The target is the nitrogen regulatory IIA protein from Bordetella.

Target sequence: MGKIADLLKDQDVLIDLDVPDKDALFDVASQGLANGCQISAQNILAALTRRERLGPTALGQEVAVPHASVEGLDGIHVLYARLKQPCFFDGATGMPVMHALFLIVPMPANQTHLDMLAEVARLFSQPDFQKALRRAESPAGIRQAFQAYCERSPADIGQAAVRAR

Starting binder sequence: MSVAEEQAKFLKEVEENPELFDAAVFAQILLLAEIVDFINENKLETPKIKKILKKTMKAAFEQPSKMMEYLDELMEEVRKAMEEKEKQ

Co-folded model of the target and the binder:
Amino acid sequence: MGKIADLLKDQDVLIDLDVPDKDALFDVASQGLANGCQISAQNILAALTRRERLGPTALGQEVAVPHASVEGLDGIHVLYARLKQPCFFDGATGMPVMHALFLIVPMPANQTHLDMLAEVARLFSQPDFQKALRRAESPAGIRQAFQAYCERSPADIGQAAVRAR
Amino acid sequence: MSVAEEQAKFLKEVEENPELFDAAVFAQILLLAEIVDFINENKLETPKIKKILKKTMKAAFEQPSKMMEYLDELMEEVRKAMEEKEKQ
């Protein structure tokens, strides 16, 4: 069930990343994602940029989920970046982003892609999740936050109905 | 109205009223858009899927606490429709 936590390796976590704009963010993320697969950074960047042009992936509350289907990709790859300064996804007055979760999936997209986006939606609906991401001091801490909030920690049982999913 | 046309109208209304939604609802709207793309790409539109889709879009504005439940229902119906198509 905590599939993002299983996919997210320590090298896939960038903390306090200092980039001047969205283009630089996407470039750095594409290079990181390319290290984990057989697809060039240039092809990953093109796919992410093409999808972003169809509609922004910023969700408000300083979160974005840039994602794309990538031809020839062998499986799902993720990368998380916590930014040092806000990155604006719609120009200078657009939505500020401090947390970006990049998701690339094999082309064509399938039910597994939708299940991953549903997991993202559930994670970011939890108000303490972003605080946990901000407080983490290491890649292991970031992975731990994803795992804890995907698995519904014992502390969360009294705040929400317990459901097996 | 087609599923694609319904989605386009819905997304325009969302873009015109961004202050109505928090990040949780925006994440669910993003998921909905990806489900619609999957339905269209795989030609999975059925009356039941269309009904749940419209209920989900309405919930984004009127009862956001129900939206994830409807998205789960929608994803299950899409899974069933895909399985039926693959048996051919």

Every structure and outcome here reflects how a computer model sees the interface, and none comes from an experiment.

## Mutant 1: A27->N

A27, on the binder's second helix, rests against the target's A121. Asparagine here is predicted to weaken binding, so the starting design remains the incumbent.

N27 keeps A121 and reaches the target's F124. The binder's F21 and F26 gain contacts around the target's G60 and Q61, but its L30 loses the target's L59. A polar amide probably suits this nonpolar spot poorly and disturbs the neighboring packing.

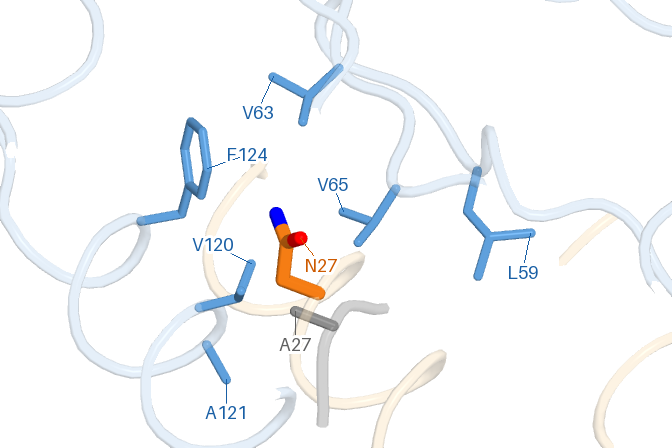
A27->N near the target's L59, A121 and F124, with the old side chain in gray, the new one in orange and target residues in blue. In every panel, a dashed line is a polar contact in that particular model; the text counts only contacts that most of the models share.

## Mutant 2: E41->N

Farther along the same helix, E41 makes no steady contact with the target. With asparagine, the modelled interface is essentially unchanged, and the incumbent stays.

N41 finds no lasting partner either, which suggests that the charge at this position matters little.

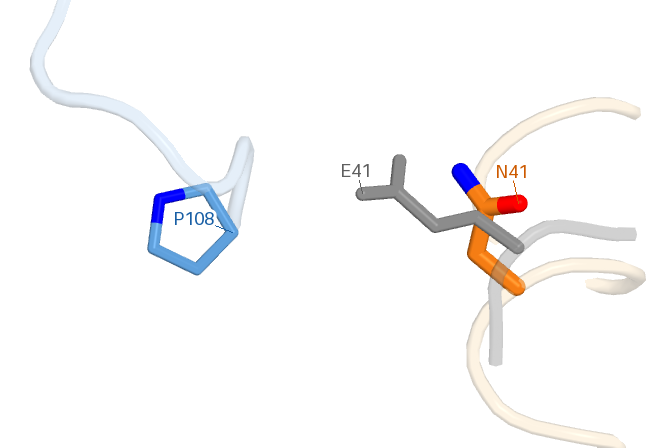
E41->N beside the target's P108.

## Mutant 3: L31->M

The binder's L31, also on helix 2, nestles against L117 and A118 of a target helix. Methionine is predicted to weaken binding sharply and is not kept.

The mutant has no reliable docking position, so its contacts cannot be read. Both residues are hydrophobic, but leucine is branched and methionine is longer and more flexible. Shape apparently matters here as well as hydrophobicity.

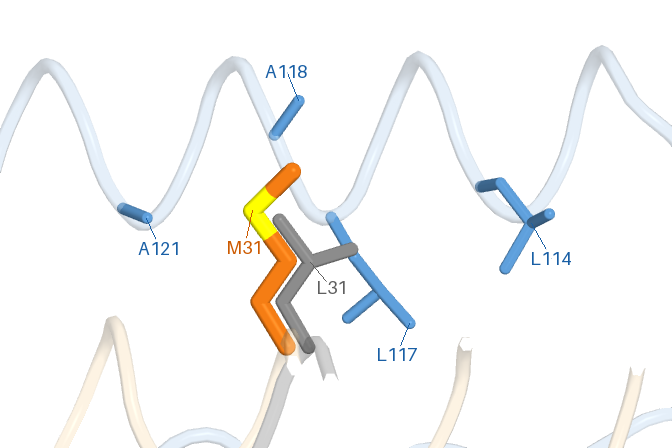
L31->M among the target's L114, L117, A118 and A121.

## Mutant 4: F38->N

F38, late in helix 2, lays its ring across the target's A109, N110 and L114. With asparagine in its place, the modelled interface deteriorates badly.

The binder can no longer be placed with confidence. A small polar amide probably cannot replace the broad nonpolar face of the ring, and the incumbent keeps F38.

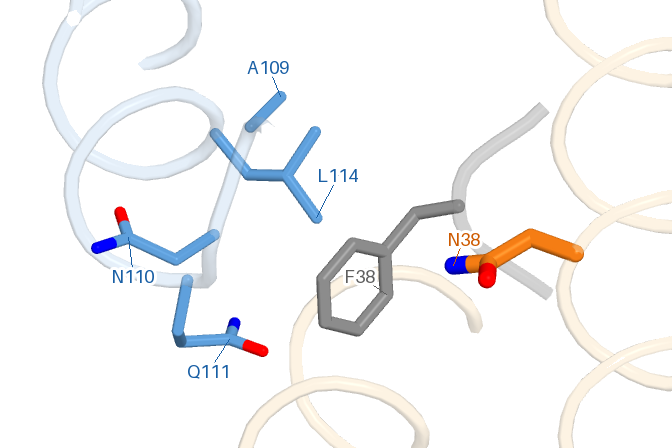
F38->N, overlaid on the incumbent's pose, near the target's A109, N110, Q111 and L114.

## Mutant 5: D72->H

On the binder's fourth helix, D72 forms a salt bridge with the target's R122. Histidine brings a large predicted loss of binding and is discarded.

No dependable complex emerges. Histidine is bulkier than aspartate and mostly neutral, so the likely cost is the lost attraction to arginine.

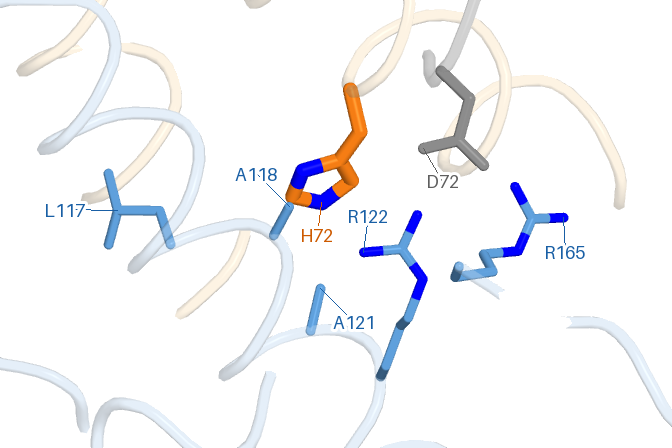
D72->H, overlaid on the incumbent's pose, near the target's A118, A121 and R122.

## Mutant 6: I35->W + F38->Y

The binder's I35 and F38 both touch the target's L114, and F38 also covers the target's A109 and N110. The modelled interface deteriorates severely, and neither mutation is retained.

The binder's placement becomes uncertain. Tryptophan may crowd L114, or the tyrosine hydroxyl may lack a partner, but the two effects cannot be separated.

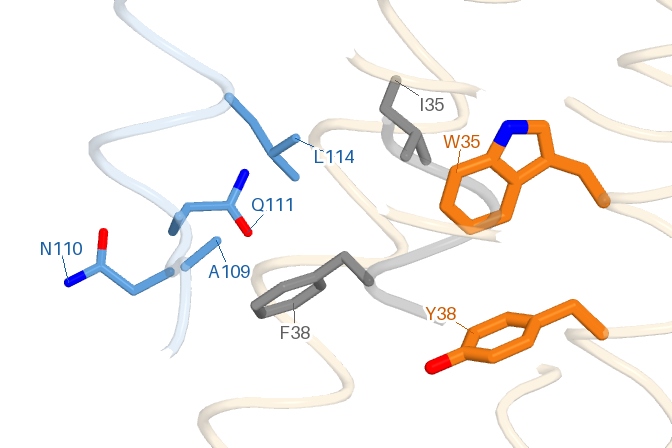
I35->W + F38->Y, overlaid on the incumbent's pose, near the target's A109, N110, Q111 and L114.

## Mutant 7: E34->K

E34, in the middle of helix 2, forms a salt bridge with the target's R51, hydrogen bonds to its H67, and touches both H67 and L117. Reversing the charge is predicted to weaken binding greatly, so the incumbent holds.

No trustworthy pose remains. Lysine cannot accept hydrogen bonds through its side chain, and it would probably repel R51.

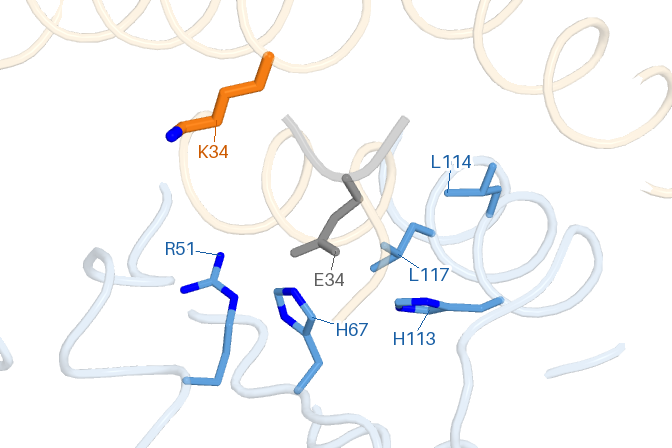
E34->K, overlaid on the incumbent's pose, near the target's R51, H67 and L117.

## Mutant 8: M75->Y

From helix 4, the binder's M75 lies along the target's L114, D115 and A118. Tyrosine makes the modelled interface deteriorate steeply and is dropped.

The mutant fails to settle convincingly on the target. A flexible chain can follow the surface of a helix, whereas a wide, rigid ring may hold the two proteins apart.

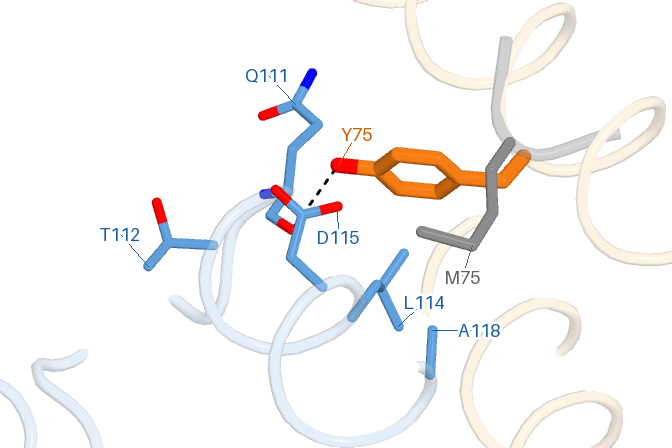
M75->Y near the target's Q111, L114, D115 and A118.

## Mutant 9: D72->Y

This mutation returns to the binder's D72, the salt-bridge partner of the target's R122. Binding is predicted to weaken drastically, and aspartate stays.

As with histidine, there is no credible docked structure. Both replacements remove the negative charge and add a ring, so lost attraction, crowding or both could be responsible.

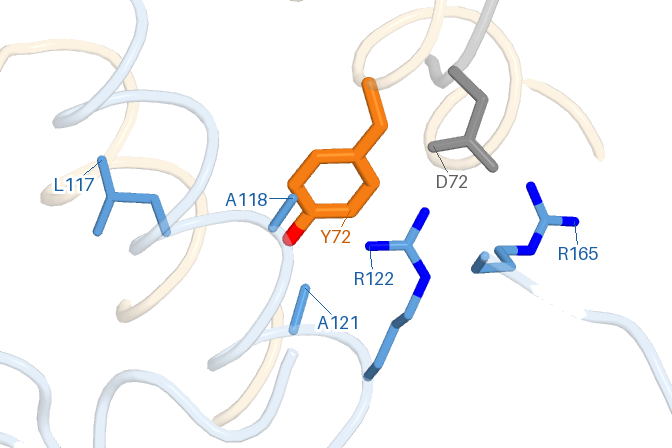
D72->Y, overlaid on the incumbent's pose, near the target's A118, A121 and R122.

## Mutant 10: A27->G

Glycine removes the methyl group that the binder's A27 sets against the target's A121. The modelled interface deteriorates, leaving the incumbent in place.

G27 only grazes the target's L59 and A121. Even a methyl group seems to provide useful packing, and glycine may also loosen the helix.

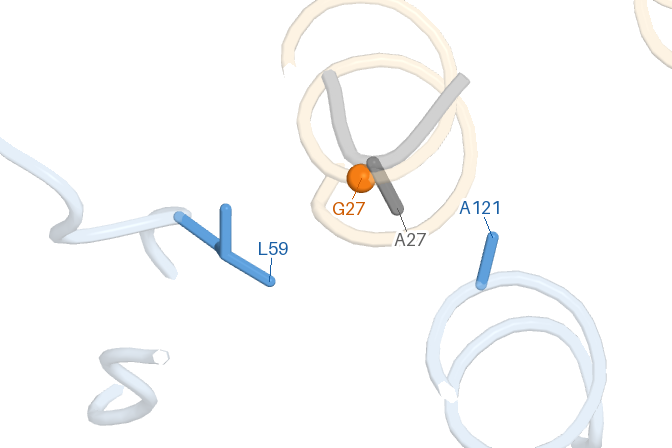
A27->G beside the target's L59 and A121.

## Mutant 11: A23->Q + E34->K

A23, near the start of helix 2, touches the target's Q61 and hydrogen bonds to it through the backbone. E34 engages the target's R51, H67 and L117. Together, these mutations are predicted to weaken binding severely, and neither is carried forward.

The docking is again unreliable. Since E34->K does comparable damage alone, this mutant says little about glutamine at position 23.

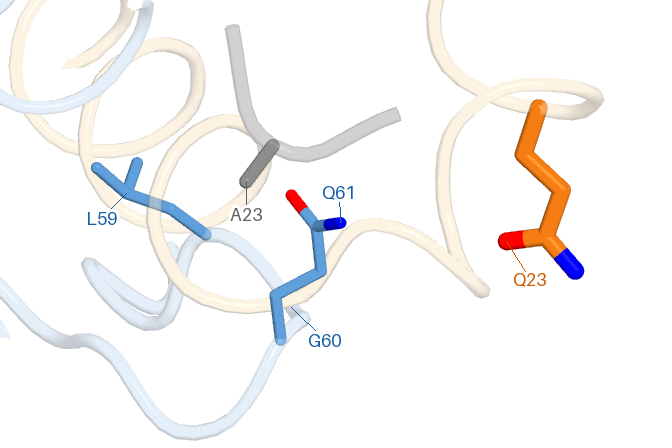
A23->Q, overlaid on the incumbent's pose, near the target's L59, G60 and Q61.

## Mutant 12: A27->S

Serine adds a hydroxyl to the binder's A27, where it meets the target's A121. The modelled interface deteriorates greatly, and alanine is retained.

S27 still touches A121, but the binder shifts and its L30 loses the target's L59. Taken with asparagine and glycine, this suggests a preference for a small, nonpolar side chain that favors a helix. The contacts do not explain why serine fares worst.

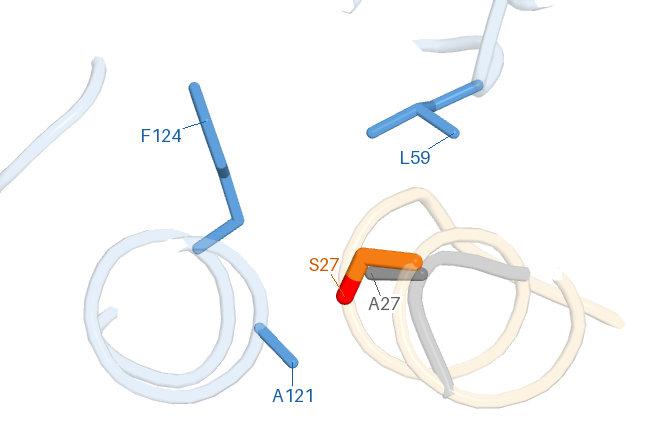
A27->S near the target's L59, A121 and F124.

## Mutant 13: D22->Q

D22 sits in the binder's loop just before helix 2 and only brushes the target's L59 and Q61. Glutamine is predicted to weaken binding substantially, so the starting design is still the incumbent.

The mutant lacks a well-defined pose, which the loss of such faint contacts does not explain. Aspartate often caps the beginning of a helix, so its role may lie within the binder.

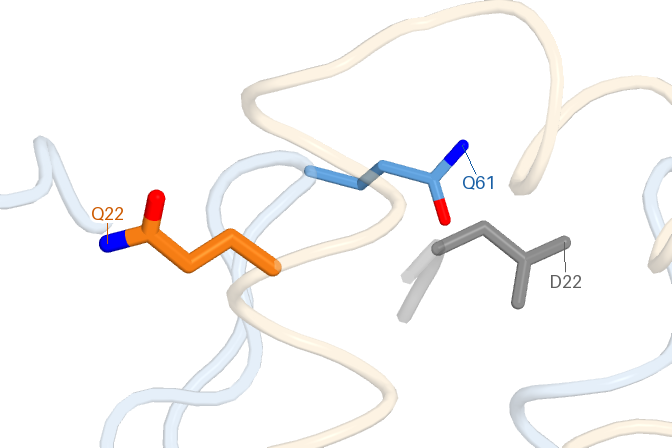
D22->Q, overlaid on the incumbent's pose, beside the target's Q61.

## Mutant 14: Q28->K

Q28, on helix 2, makes only glancing contact with the target's A121. Lysine is predicted to strengthen binding, and this mutant becomes the incumbent.

K28 hydrogen bonds to the target's S125. Its longer chain probably lets the amino group reach the serine, turning a marginal position into a specific polar contact.

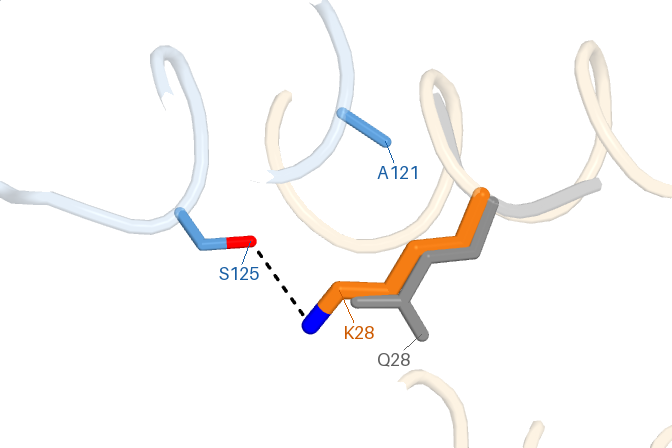
Q28->K near the target's A121 and S125.

## Mutant 15: A24->G + M75->R

The binder's A24, early in helix 2, rests on the target's S125, while its M75 lies along the target's L114, D115 and A118. The modelled interface improves, and both mutations join K28 in the incumbent.

G24 makes a backbone-to-backbone hydrogen bond with the target's F124, perhaps because losing the methyl allows a closer approach. R75 gives up L114 but keeps D115 and A118, and adds a salt bridge to D115, although it lies near the target's similarly charged R122. Arginine is long and flexible like methionine, which may let it fit where tyrosine does not. Neither mutation is tested alone, so the gain belongs to the pair.

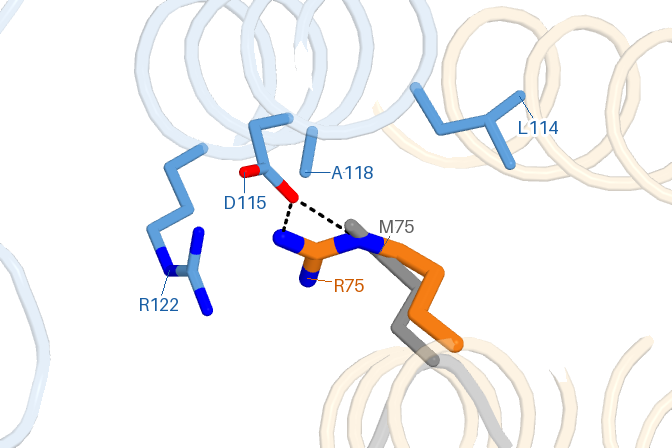
M75->R near the target's L114, D115, A118 and R122.

## Mutant 16: F26->N

On helix 2, F26 leans against L59 in a target loop. With asparagine, binding is predicted to strengthen, and the incumbent takes on this mutation too.

N26 still touches L59 and now hydrogen bonds to its backbone, while the binder's M68 loses contact with the target's A121. Loops often expose backbone groups, and pairing with one seems to be worth more here than a large ring.

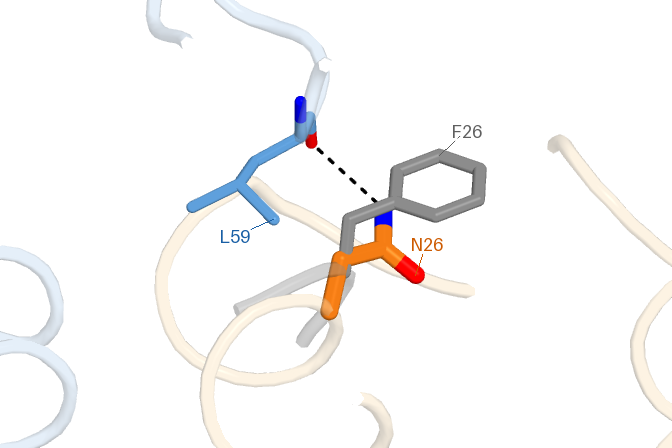
F26->N beside the target's L59.

## Mutant 17: E34->Y

In the incumbent, E34 holds its salt bridge to the target's R51, hydrogen bonds to H67 and touches L117. The modelled interface deteriorates with tyrosine, so glutamate stays.

Y34 hydrogen bonds to R51 and H67 and lies against the target's H67, H113 and L117. The binder's F38 also gains the target's Q111. This extra packing apparently does not repay the lost salt bridge. Negative glutamate fares best, neutral tyrosine costs something and positive lysine costs far more, as expected opposite an arginine.

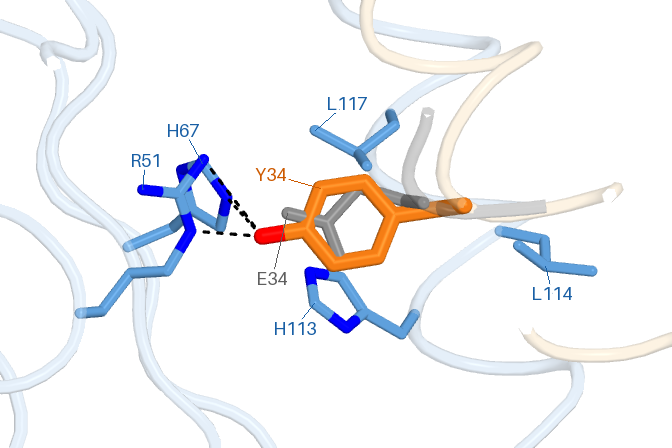
E34->Y among the target's R51, H67, H113 and L117.

## Mutant 18: I35->K + P64->V

The binder's I35 contacts the target's L114, and its P64, on helix 4, contacts the target's R165. The pair is predicted to weaken binding profoundly and is not adopted.

No convincing pose is found. Lysine would put a charge against a hydrophobic residue, and replacing proline could alter the local backbone. Either might be responsible.

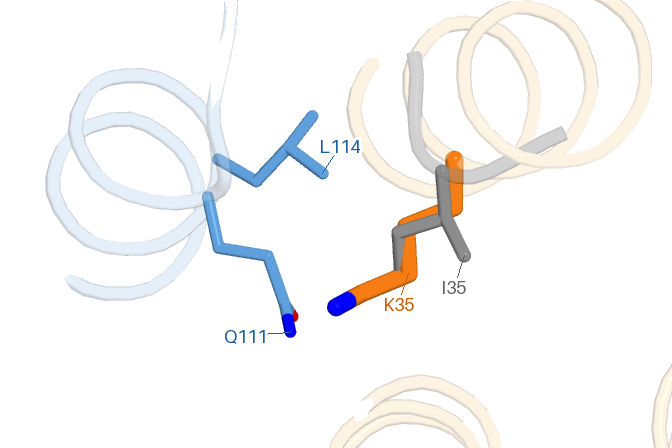
I35->K near the target's Q111 and L114.

## What the target wants

The best design overall is mutant 16, which carries A24->G + F26->N + Q28->K + M75->R. Its interface is modelled with confidence, and it is predicted to bind far better than the starting design.

Final binder sequence: MSVAEEQAKFLKEVEENPELFDAGVNAKILLLAEIVDFINENKLETPKIKKILKKTMKAAFEQPSKMMEYLDELREEVRKAMEEKEKQ

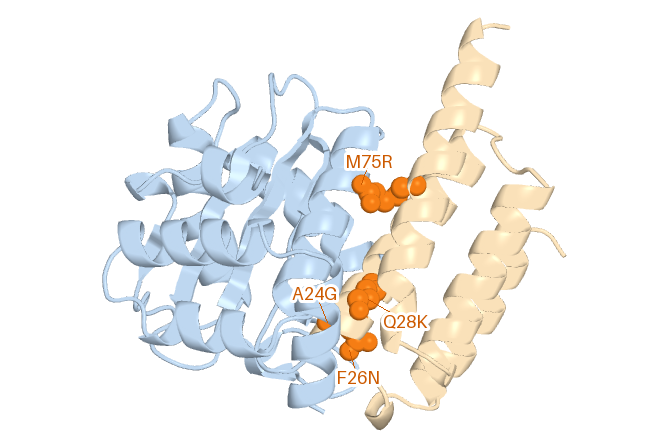
The final complex, with the target in pale blue, the binder in pale orange and side chains that differ from the start as orange spheres.

The predictions favor a closely fitted nonpolar core against the target's L114, L117, A118 and A121. The binder supplies it with a small alanine at 27, a branched leucine at 31, isoleucine at 35 and phenylalanine at 38. Its L30 covers the target's L59 and H67, and its M68 meets A118 and R122, though neither is tested by mutation.

Around this core, the predictions favor matched charges and hydrogen bonds. Binder positions 34 and 72 do best with acidic side chains, facing the target's R51 and R122. Asparagine at 26 pairs with the backbone of the target's L59, and lysine at 28 reaches its S125. Arginine at 75, opposite the target's D115, is supported only in combination with glycine at 24. Aspartate at 22 appears worth keeping despite its faint contacts, while position 41 tolerates asparagine.

The predictions argue against glycine or polar residues at 27, methionine at 31, a small polar residue at 38 and a rigid ring at 75. They also disfavor giving up either negative charge at 34 or 72, and especially reversing the one at 34.